Designing a minibinder against a DUF1036 domain

A protein surface built from beta strands poses a double chemical problem. A partner must match the backbone hydrogen bonds along an exposed strand, and its side chains must also suit a neighbouring mixture of greasy, polar and charged groups. Here that surface belonged to a DUF1036 domain-containing protein from Anaerobiospirillum, and the partner was a 73-residue minibinder. All structures and outcomes described here were computed, and none was measured in an assay.

Target sequence: MSKKSITAALALGVASLSFNAQALVLDCKNVAQVPIAVAVSYLDYDGKTWLVEGWYNFEPGEHAKIDLDSTNNIFYIYGEFQEGSEVSGGNGSLNLPIYYRTFKYVQGQNALQADKNVNFVRGVASNGVAEIAFGPLQSEAPQPPQGQPAPQAPRQ

Starting binder sequence: MIMKIITEENGLRVVTIFFPEGVDEETARAQAESLFEKYDILKIEVESEEDDGKTFTEARVYLDEDVDVFDFA

Predicted starting complex, target first:
Amino acid sequence: MSKKSITAALALGVASLSFNAQALVLDCKNVAQVPIAVAVSYLDYDGKTWLVEGWYNFEPGEHAKIDLDSTNNIFYIYGEFQEGSEVSGGNGSLNLPIYYRTFKYVQGQNALQADKNVNFVRGVASNGVAEIAFGPLQSEAPQPPQGQPAPQAPRQ
Amino acid sequence: MIMKIITEENGLRVVTIFFPEGVDEETARAQAESLFEKYDILKIEVESEEDDGKTFTEARVYLDEDVDVFDFA
């Protein structure tokens, strides 16, 4: 899968529909200690076609932008960490097939048997941008050993 | 594992926390309050939905100040 540049979205034959100055940007960081693979669904520039694609891979600590050819703030997103935990479900989620290979298809028009059906999380960007973190609620990032003893209070 | 999304609504920073299955609204609210305890929280909205027989909860935290979600990792 080309994870970048679906920017070959040149003109749709109507100049007002061809500009991508308002491309949808998902500014993502994997704050977990295991890799995550991310799939997305978004409304194409034609304002009618919902595309579904995978995968965007983020190594632990990786921070990168996904540029999607969409002027719609609504998107759907699914994540699968290498150890098997998922970012899925929730209010307004959307059940979609995924494939354990690079894929891109029009929602509702794929003929292939799904490898899995998963619930994409419904997200909403602001002015075409969403900042997204994947991982634990609070990072337990590896810290140097506690080399600064607090002035120790005696333990009881 | 969870996802956090930061957006802007009406000039406010809004952090949406998508909790894993099974976290109830009271717990989600408490964890959201704890995570942002050093910020001026204007309000927290908590909502749950059942999806495939599983309950998923999200908390929306409204802040009157800029927040970098990547600083909580």

In the starting model, the binder's first strand ran along the target's strand from Glu131 to Gly135, joined to it by backbone hydrogen bonds. The binder's third and fourth strands met the target loop around Asn91, and its tail lay near the target's Lys29 and His63. Each round made one mutation in the baseline, the best design up to that point.

Round 1 changed alanine 73 to tryptophan. This terminal binder residue had touched the target's Val31 and made a backbone hydrogen bond to Ser139. The predicted effect was that binding became neither stronger nor weaker, so the baseline stood. The tryptophan spread over the target's Val31 and Ala133 through Pro136, hydrogen-bonding to the Pro136 backbone. However, the Ser139 bond disappeared and the binder's Lys4 let go of the target's Leu137, so gains and losses may have cancelled.

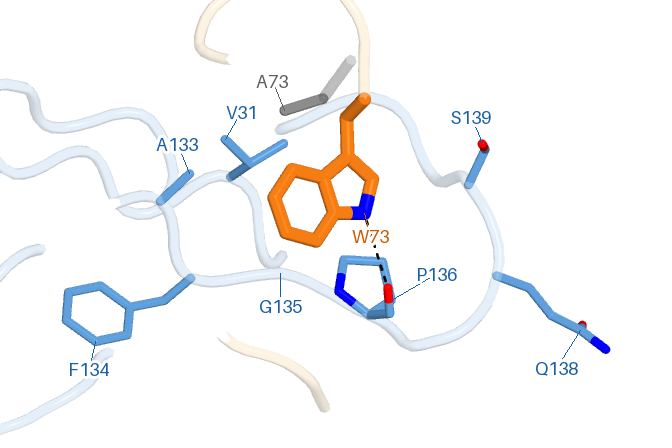
Alanine 73 to tryptophan, with the old side chain in gray, the new one in orange and target residues, including Val31 and Ala133 through Pro136, in blue. In every panel, a dashed line is a polar contact in that particular model; a bond that most other predictions lack is treated as absent in the text.

Round 2 changed methionine 1 to tyrosine, at the opposite end of the binder, where the methionine rested against the target's Ala32, Phe81, Gly135 and Pro136. The prediction showed no change from the baseline, and methionine stayed. Tyrosine reached the same residues, suggesting that this largely nonpolar patch accepted either a flexible chain or a ring.

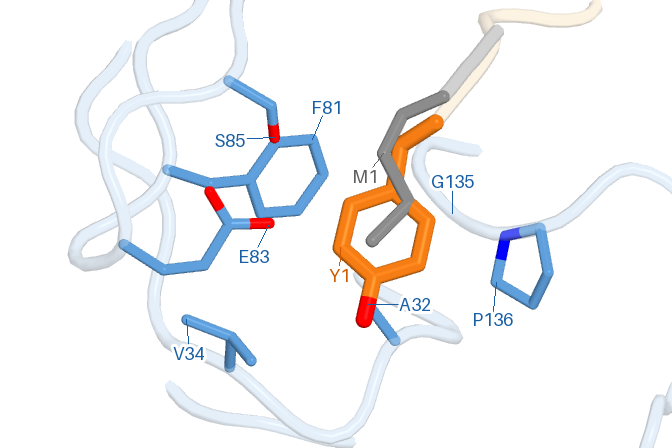
Methionine 1 to tyrosine, beside the target's Ala32, Phe81, Gly135 and Pro136.

Round 3 changed isoleucine 5 to phenylalanine in the binder's first strand, where the isoleucine leaned on the target's Ile132. This made for a worse predicted binder and was dropped. The ring kept Ile132 and also reached the target's Gly123. A compact, branched side chain may have fitted better between the paired strands, although the contacts revealed no clear fault.

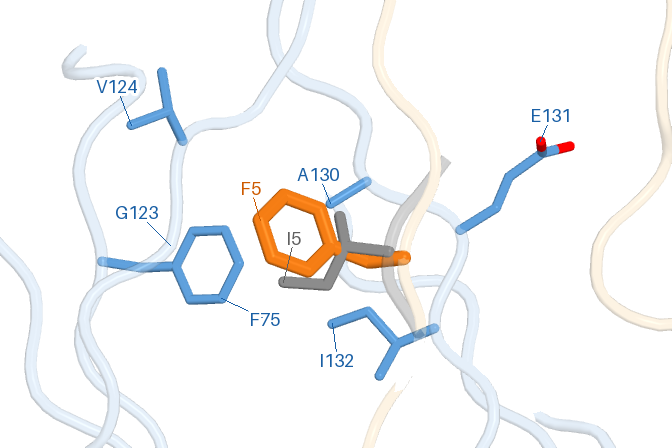
Isoleucine 5 to phenylalanine, near the target's Gly123 and Ile132.

Round 4 changed isoleucine 17 to leucine in the binder's second strand. The isoleucine had touched the target's Leu137. Against the baseline, the variant tied on predicted affinity and was not kept. Leucine made no lasting contact with the target, which suggested that the original contact was worth little.

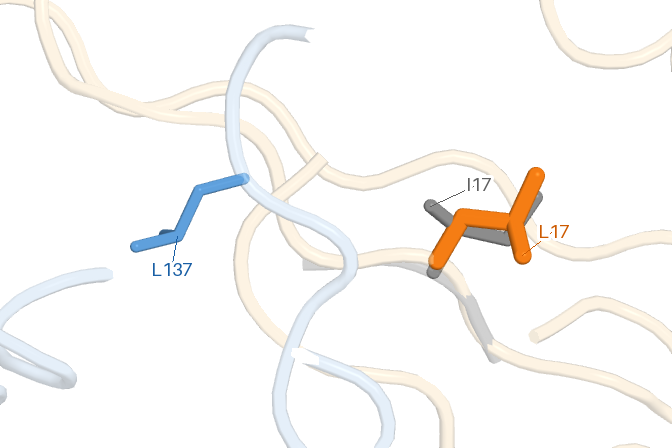
Isoleucine 17 to leucine, with the target's Leu137.

Round 5 changed phenylalanine 70 to leucine in the binder's tail. The ring had lain against the target's Asp27, Lys29, His63, Ile132 and Ala133. With leucine, the modelled hold on the target tightened, and this design became the baseline. Of those partners only Lys29 remained, so the gain did not come from touching more. Perhaps the bulky ring had sat awkwardly among charged and polar groups that preferred to stay hydrated.

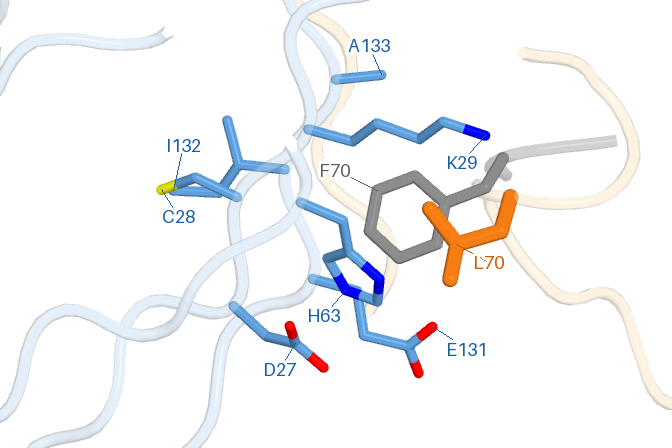
Phenylalanine 70 to leucine, near the target's Asp27, Lys29, His63, Ile132 and Ala133.

Round 6 changed methionine 3 to tyrosine. From the binder's first strand, the methionine reached into a hydrophobic cluster formed by the target's Ile77, Val87, Val121, Ile132 and Phe134. The calculation placed the variant far below the baseline, and it was rejected. No reliable bound arrangement emerged. A rigid ring tipped with a hydroxyl probably could not occupy a space that suited a pliable, nonpolar chain.

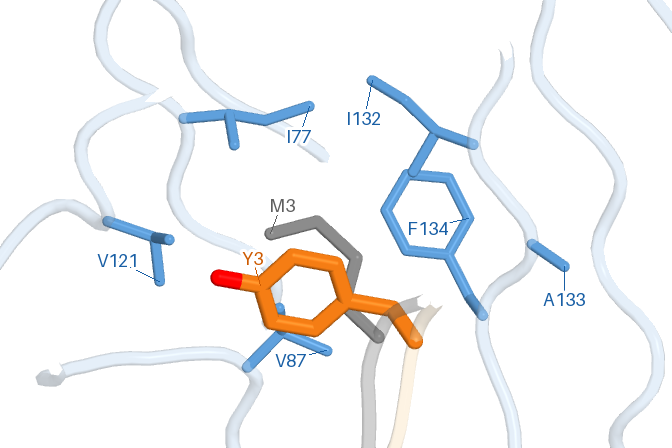
Methionine 3 to tyrosine, among the target's Ile77, Val87, Val121, Ile132 and Phe134.

Round 7 changed glutamate 8 to arginine, further along the same binder strand, where the backbone hydrogen-bonded to the target's Ser126. The predicted effect was weaker binding, so glutamate stayed. The backbone bond survived, and arginine found no new partner. Reversing the charge may have disturbed the local electrostatics, but the contacts did not establish a cause.

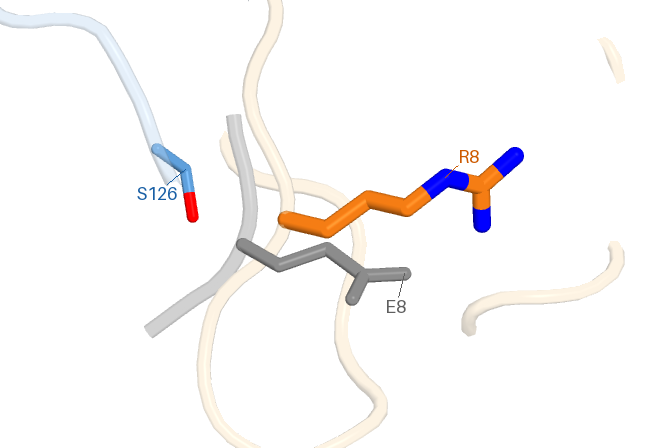
Glutamate 8 to arginine, next to the target's Ser126.

Round 8 changed phenylalanine 19 to aspartate in a binder loop. In the current baseline, that ring touched the target's Leu137. The prediction was a large regression, and the mutation was discarded. Aspartate had no persistent partner on the target. Placing a negative charge in nonpolar surroundings may have been costly, since a carboxylate needs water or polar partners.

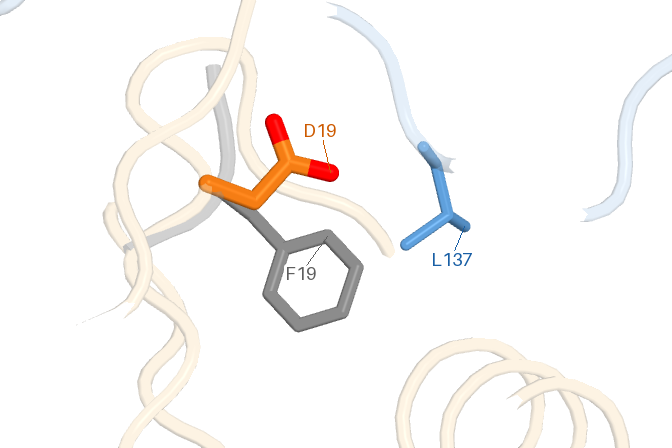
Phenylalanine 19 to aspartate, with the target's Leu137.

Round 9 changed leucine 35 to lysine in the binder's helix, where the leucine met the target's Gln138. This made for a poorer binder in the model, and leucine was retained. The lysine touched the target's Leu137 and hydrogen-bonded to its backbone, while the binder's Lys4 lost those same interactions. The new bond thus appeared merely to replace an old one, possibly at the price of the leucine's packing.

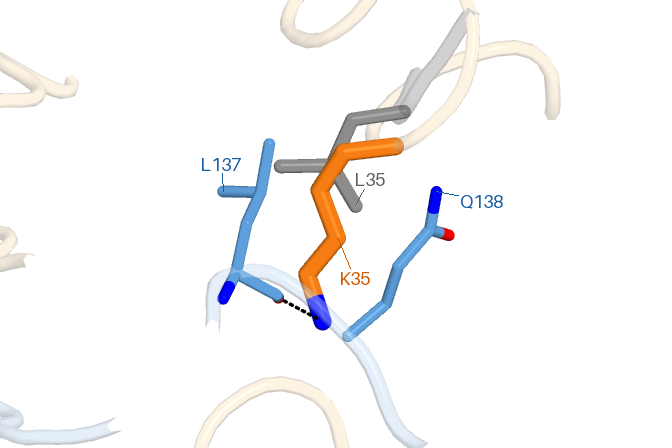
Leucine 35 to lysine, near the target's Leu137 and Gln138.

Round 10 changed isoleucine 6 to lysine, at a binder position paired backbone to backbone with the target's Glu131. The variant tied with the baseline on predicted affinity and was set aside. Lysine preserved the pairing and formed a salt bridge with Glu131, but the binder's Arg13 lost its own bridge to that glutamate. One positive partner had apparently been exchanged for another.

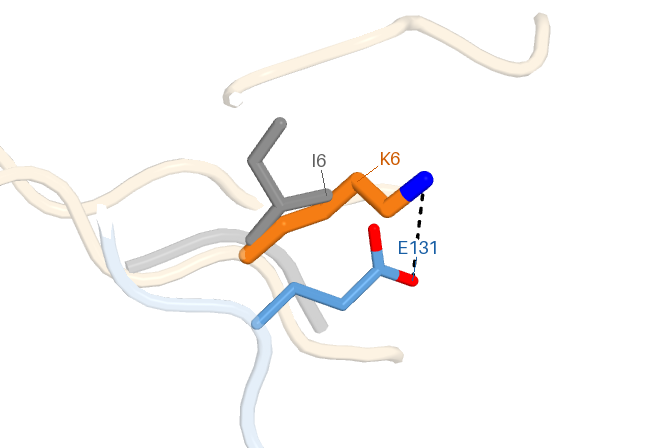
Isoleucine 6 to lysine, beside the target's Glu131.

Round 11 changed phenylalanine 18 to methionine in the binder's second strand, where the ring pressed against the target's Val121. The modelled hold loosened greatly, and phenylalanine stayed. Methionine still touched Val121 and added the target's Gly90, so simple loss of contact did not account for the result. The broad, rigid ring may have filled the edge of the hydrophobic cluster better, or braced the binder's own fold.

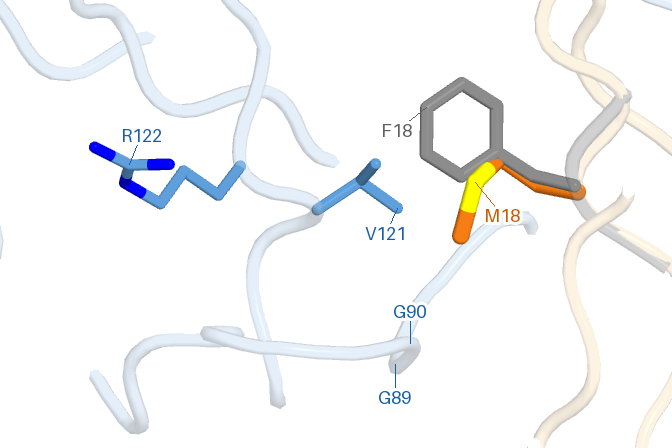
Phenylalanine 18 to methionine, near the target's Gly90 and Val121.

Round 12 changed phenylalanine 19 to asparagine, again replacing the binder ring beside the target's Leu137. The calculation placed this variant about level with the baseline, which was left as it was. Like aspartate, asparagine made no sustained target contact. Because the two are similar in size and shape, the comparison pointed to charge, rather than loss of the ring, as the probable trouble in round 8.

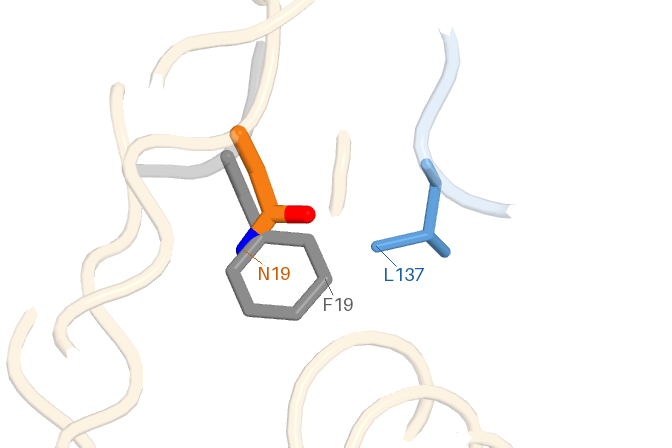
Phenylalanine 19 to asparagine, with the target's Leu137.

Round 13 changed valine 69 to glutamate in the binder's tail, where the valine now touched the target's Glu131. Binding was expected to be neither stronger nor weaker, and valine remained. The new glutamate did not settle against the target. A flexible tail could plausibly have let it avoid the like charge at little cost.

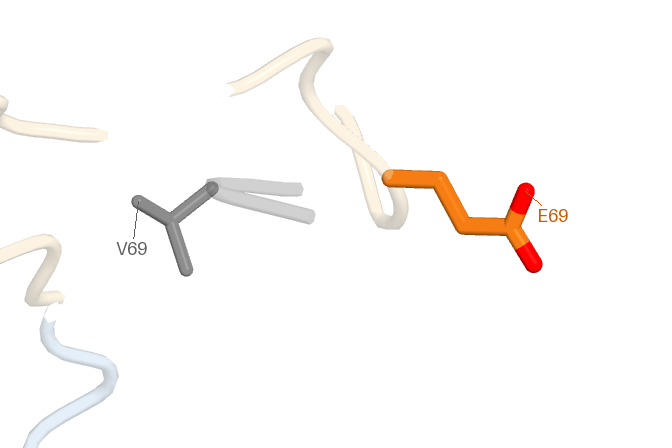
Valine 69 to glutamate, with the old binder laid onto the new pose and no target residue close enough to be drawn.

Round 14 changed glutamate 49 to tyrosine in the binder's third strand. The glutamate had lain against the target's Asn91 and hydrogen-bonded to the Gly92 backbone. The prediction was an improvement, and tyrosine joined Leu70 in the baseline. It kept the Asn91 contact without the Gly92 bond. The binder's Glu47 also lost a hydrogen bond to Asn91, while its Asp51 gained one to the target's Gly90 backbone. A neutral ring may have covered this uncharged loop more comfortably and helped position Asp51.

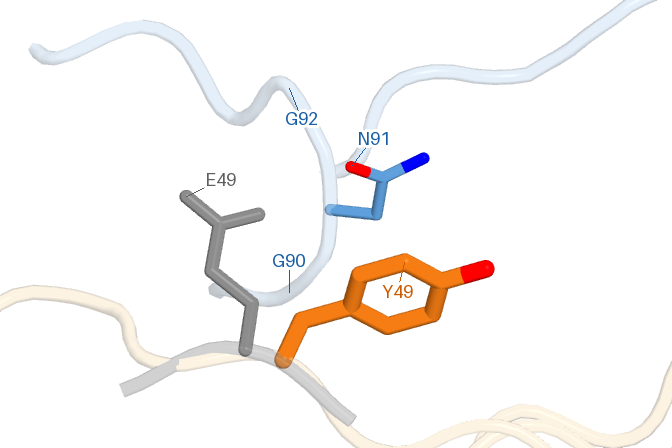
Glutamate 49 to tyrosine, against the target's Gly90, Asn91 and Gly92.

Round 15 changed methionine 3 to glutamine, returning to the binder side chain nestled among the target's Ile77, Val87, Val121, Ile132 and Phe134. This made for a far worse predicted binder, with no trustworthy model of the complex, and was rejected. Glutamine is about as long and flexible as methionine, so bulk alone could not explain both substitutions here. Each brought a polar group to a site that apparently required a hydrocarbon-like one.

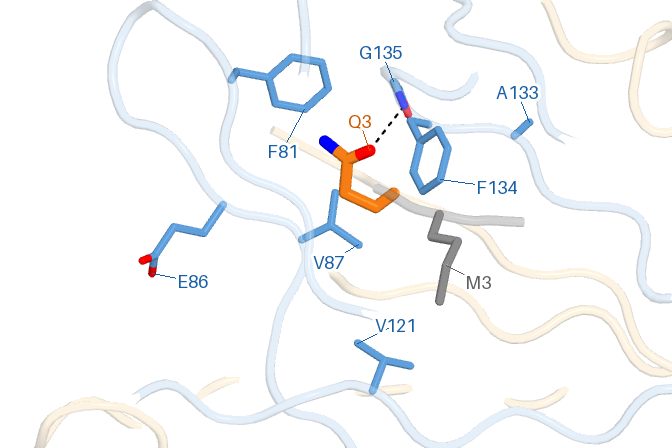
Methionine 3 to glutamine, with the target's Val87, Val121 and Phe134 among the residues drawn.

Round 16 changed aspartate 51 to glutamate in the binder's third strand. The aspartate sat against the target's Gly90 and hydrogen-bonded to both its backbone and Ser93. The variant lost to the baseline on predicted affinity and was dropped. Glutamate kept Ser93 and bonded to the target's Asn119, but gave up Gly90. With the charge unchanged, the extra methylene probably carried the carboxylate past its best position.

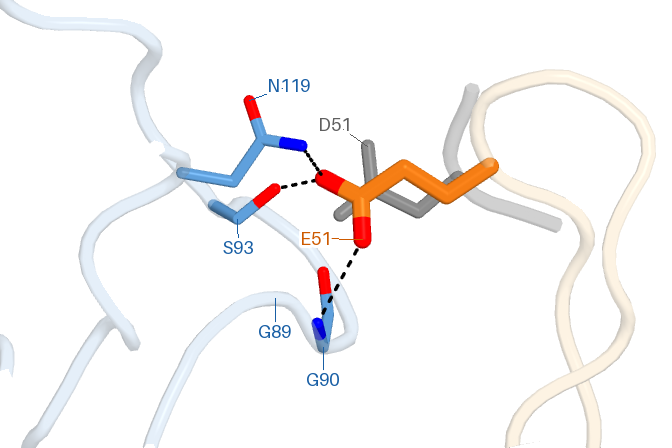
Aspartate 51 to glutamate, near the target's Gly90, Ser93 and Asn119.

Round 17 changed aspartate 51 to serine, putting a smaller group at the binder position bonded to the target's Gly90 and Ser93. The modelled hold loosened, so aspartate was kept. Serine lost both bonds and only grazed the target's Asn119. Together with the glutamate result, this suggested that the loop needed a hydrogen-bond acceptor at aspartate's particular reach.

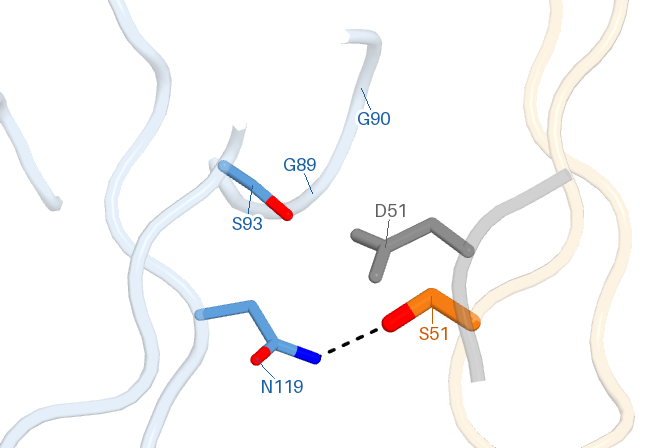
Aspartate 51 to serine, near the target's Gly90, Ser93 and Asn119.

Round 18 changed isoleucine 17 to methionine, where the binder's second strand touched the target's Leu137. The calculation placed the variant above the baseline, and it was adopted. Methionine, like leucine earlier, had no stable target contact, so the benefit was presumably indirect. The binder's Phe19 gained contact with Leu137 as its Gln31 lost it, and its Ile6 and Val69 met the target's Glu131 and Ile132, respectively. The unbranched chain may have allowed a repacking that leucine, tried in an earlier baseline, had not.

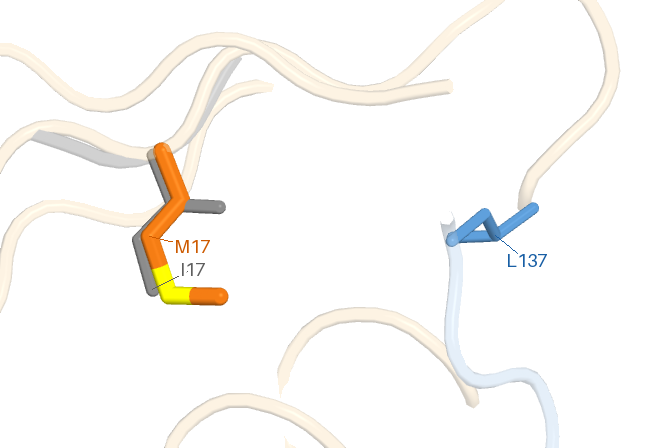
Isoleucine 17 to methionine, with the target's Leu137.

That design was the best overall. It combined phenylalanine 70 to leucine, glutamate 49 to tyrosine and isoleucine 17 to methionine, and was predicted to bind far better than the starting design, with a confidently modelled interface.

Final binder sequence: MIMKIITEENGLRVVTMFFPEGVDEETARAQAESLFEKYDILKIEVESYEDDGKTFTEARVYLDEDVDVLDFA

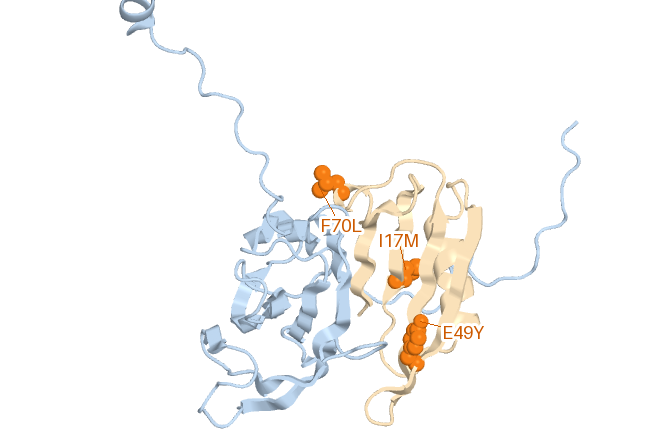
The whole final complex, with the target in pale blue, the binder in pale orange and the side chains that differ from the start as orange spheres.

Taken together, the predictions favored a binder strand paired through positions 2, 4 and 6 with the target's Gly135, Ala133 and Glu131. Beside that pairing, the target's hydrophobic cluster called for a flexible, nonpolar methionine at binder position 3, with compact isoleucine at 5 and aromatic phenylalanine at 18. At the target's loop from Gly90 to Ser93, the predictions favored tyrosine at binder position 49 and the short carboxylate of aspartate at 51. Leucine was preferred to phenylalanine at 70, and methionine at 17 seemed to help by shaping its neighbours.

The predictions argued against polar groups at binder position 3, a negative charge at 19, arginine at 8, lysine at 35, and either lengthening or shortening the side chain at 51. Positions 1, 6, 69 and 73 tolerated the substitutions tried without gaining from them. Extra contacts alone were a poor guide, especially when a new side chain only took over a partner that the binder already held.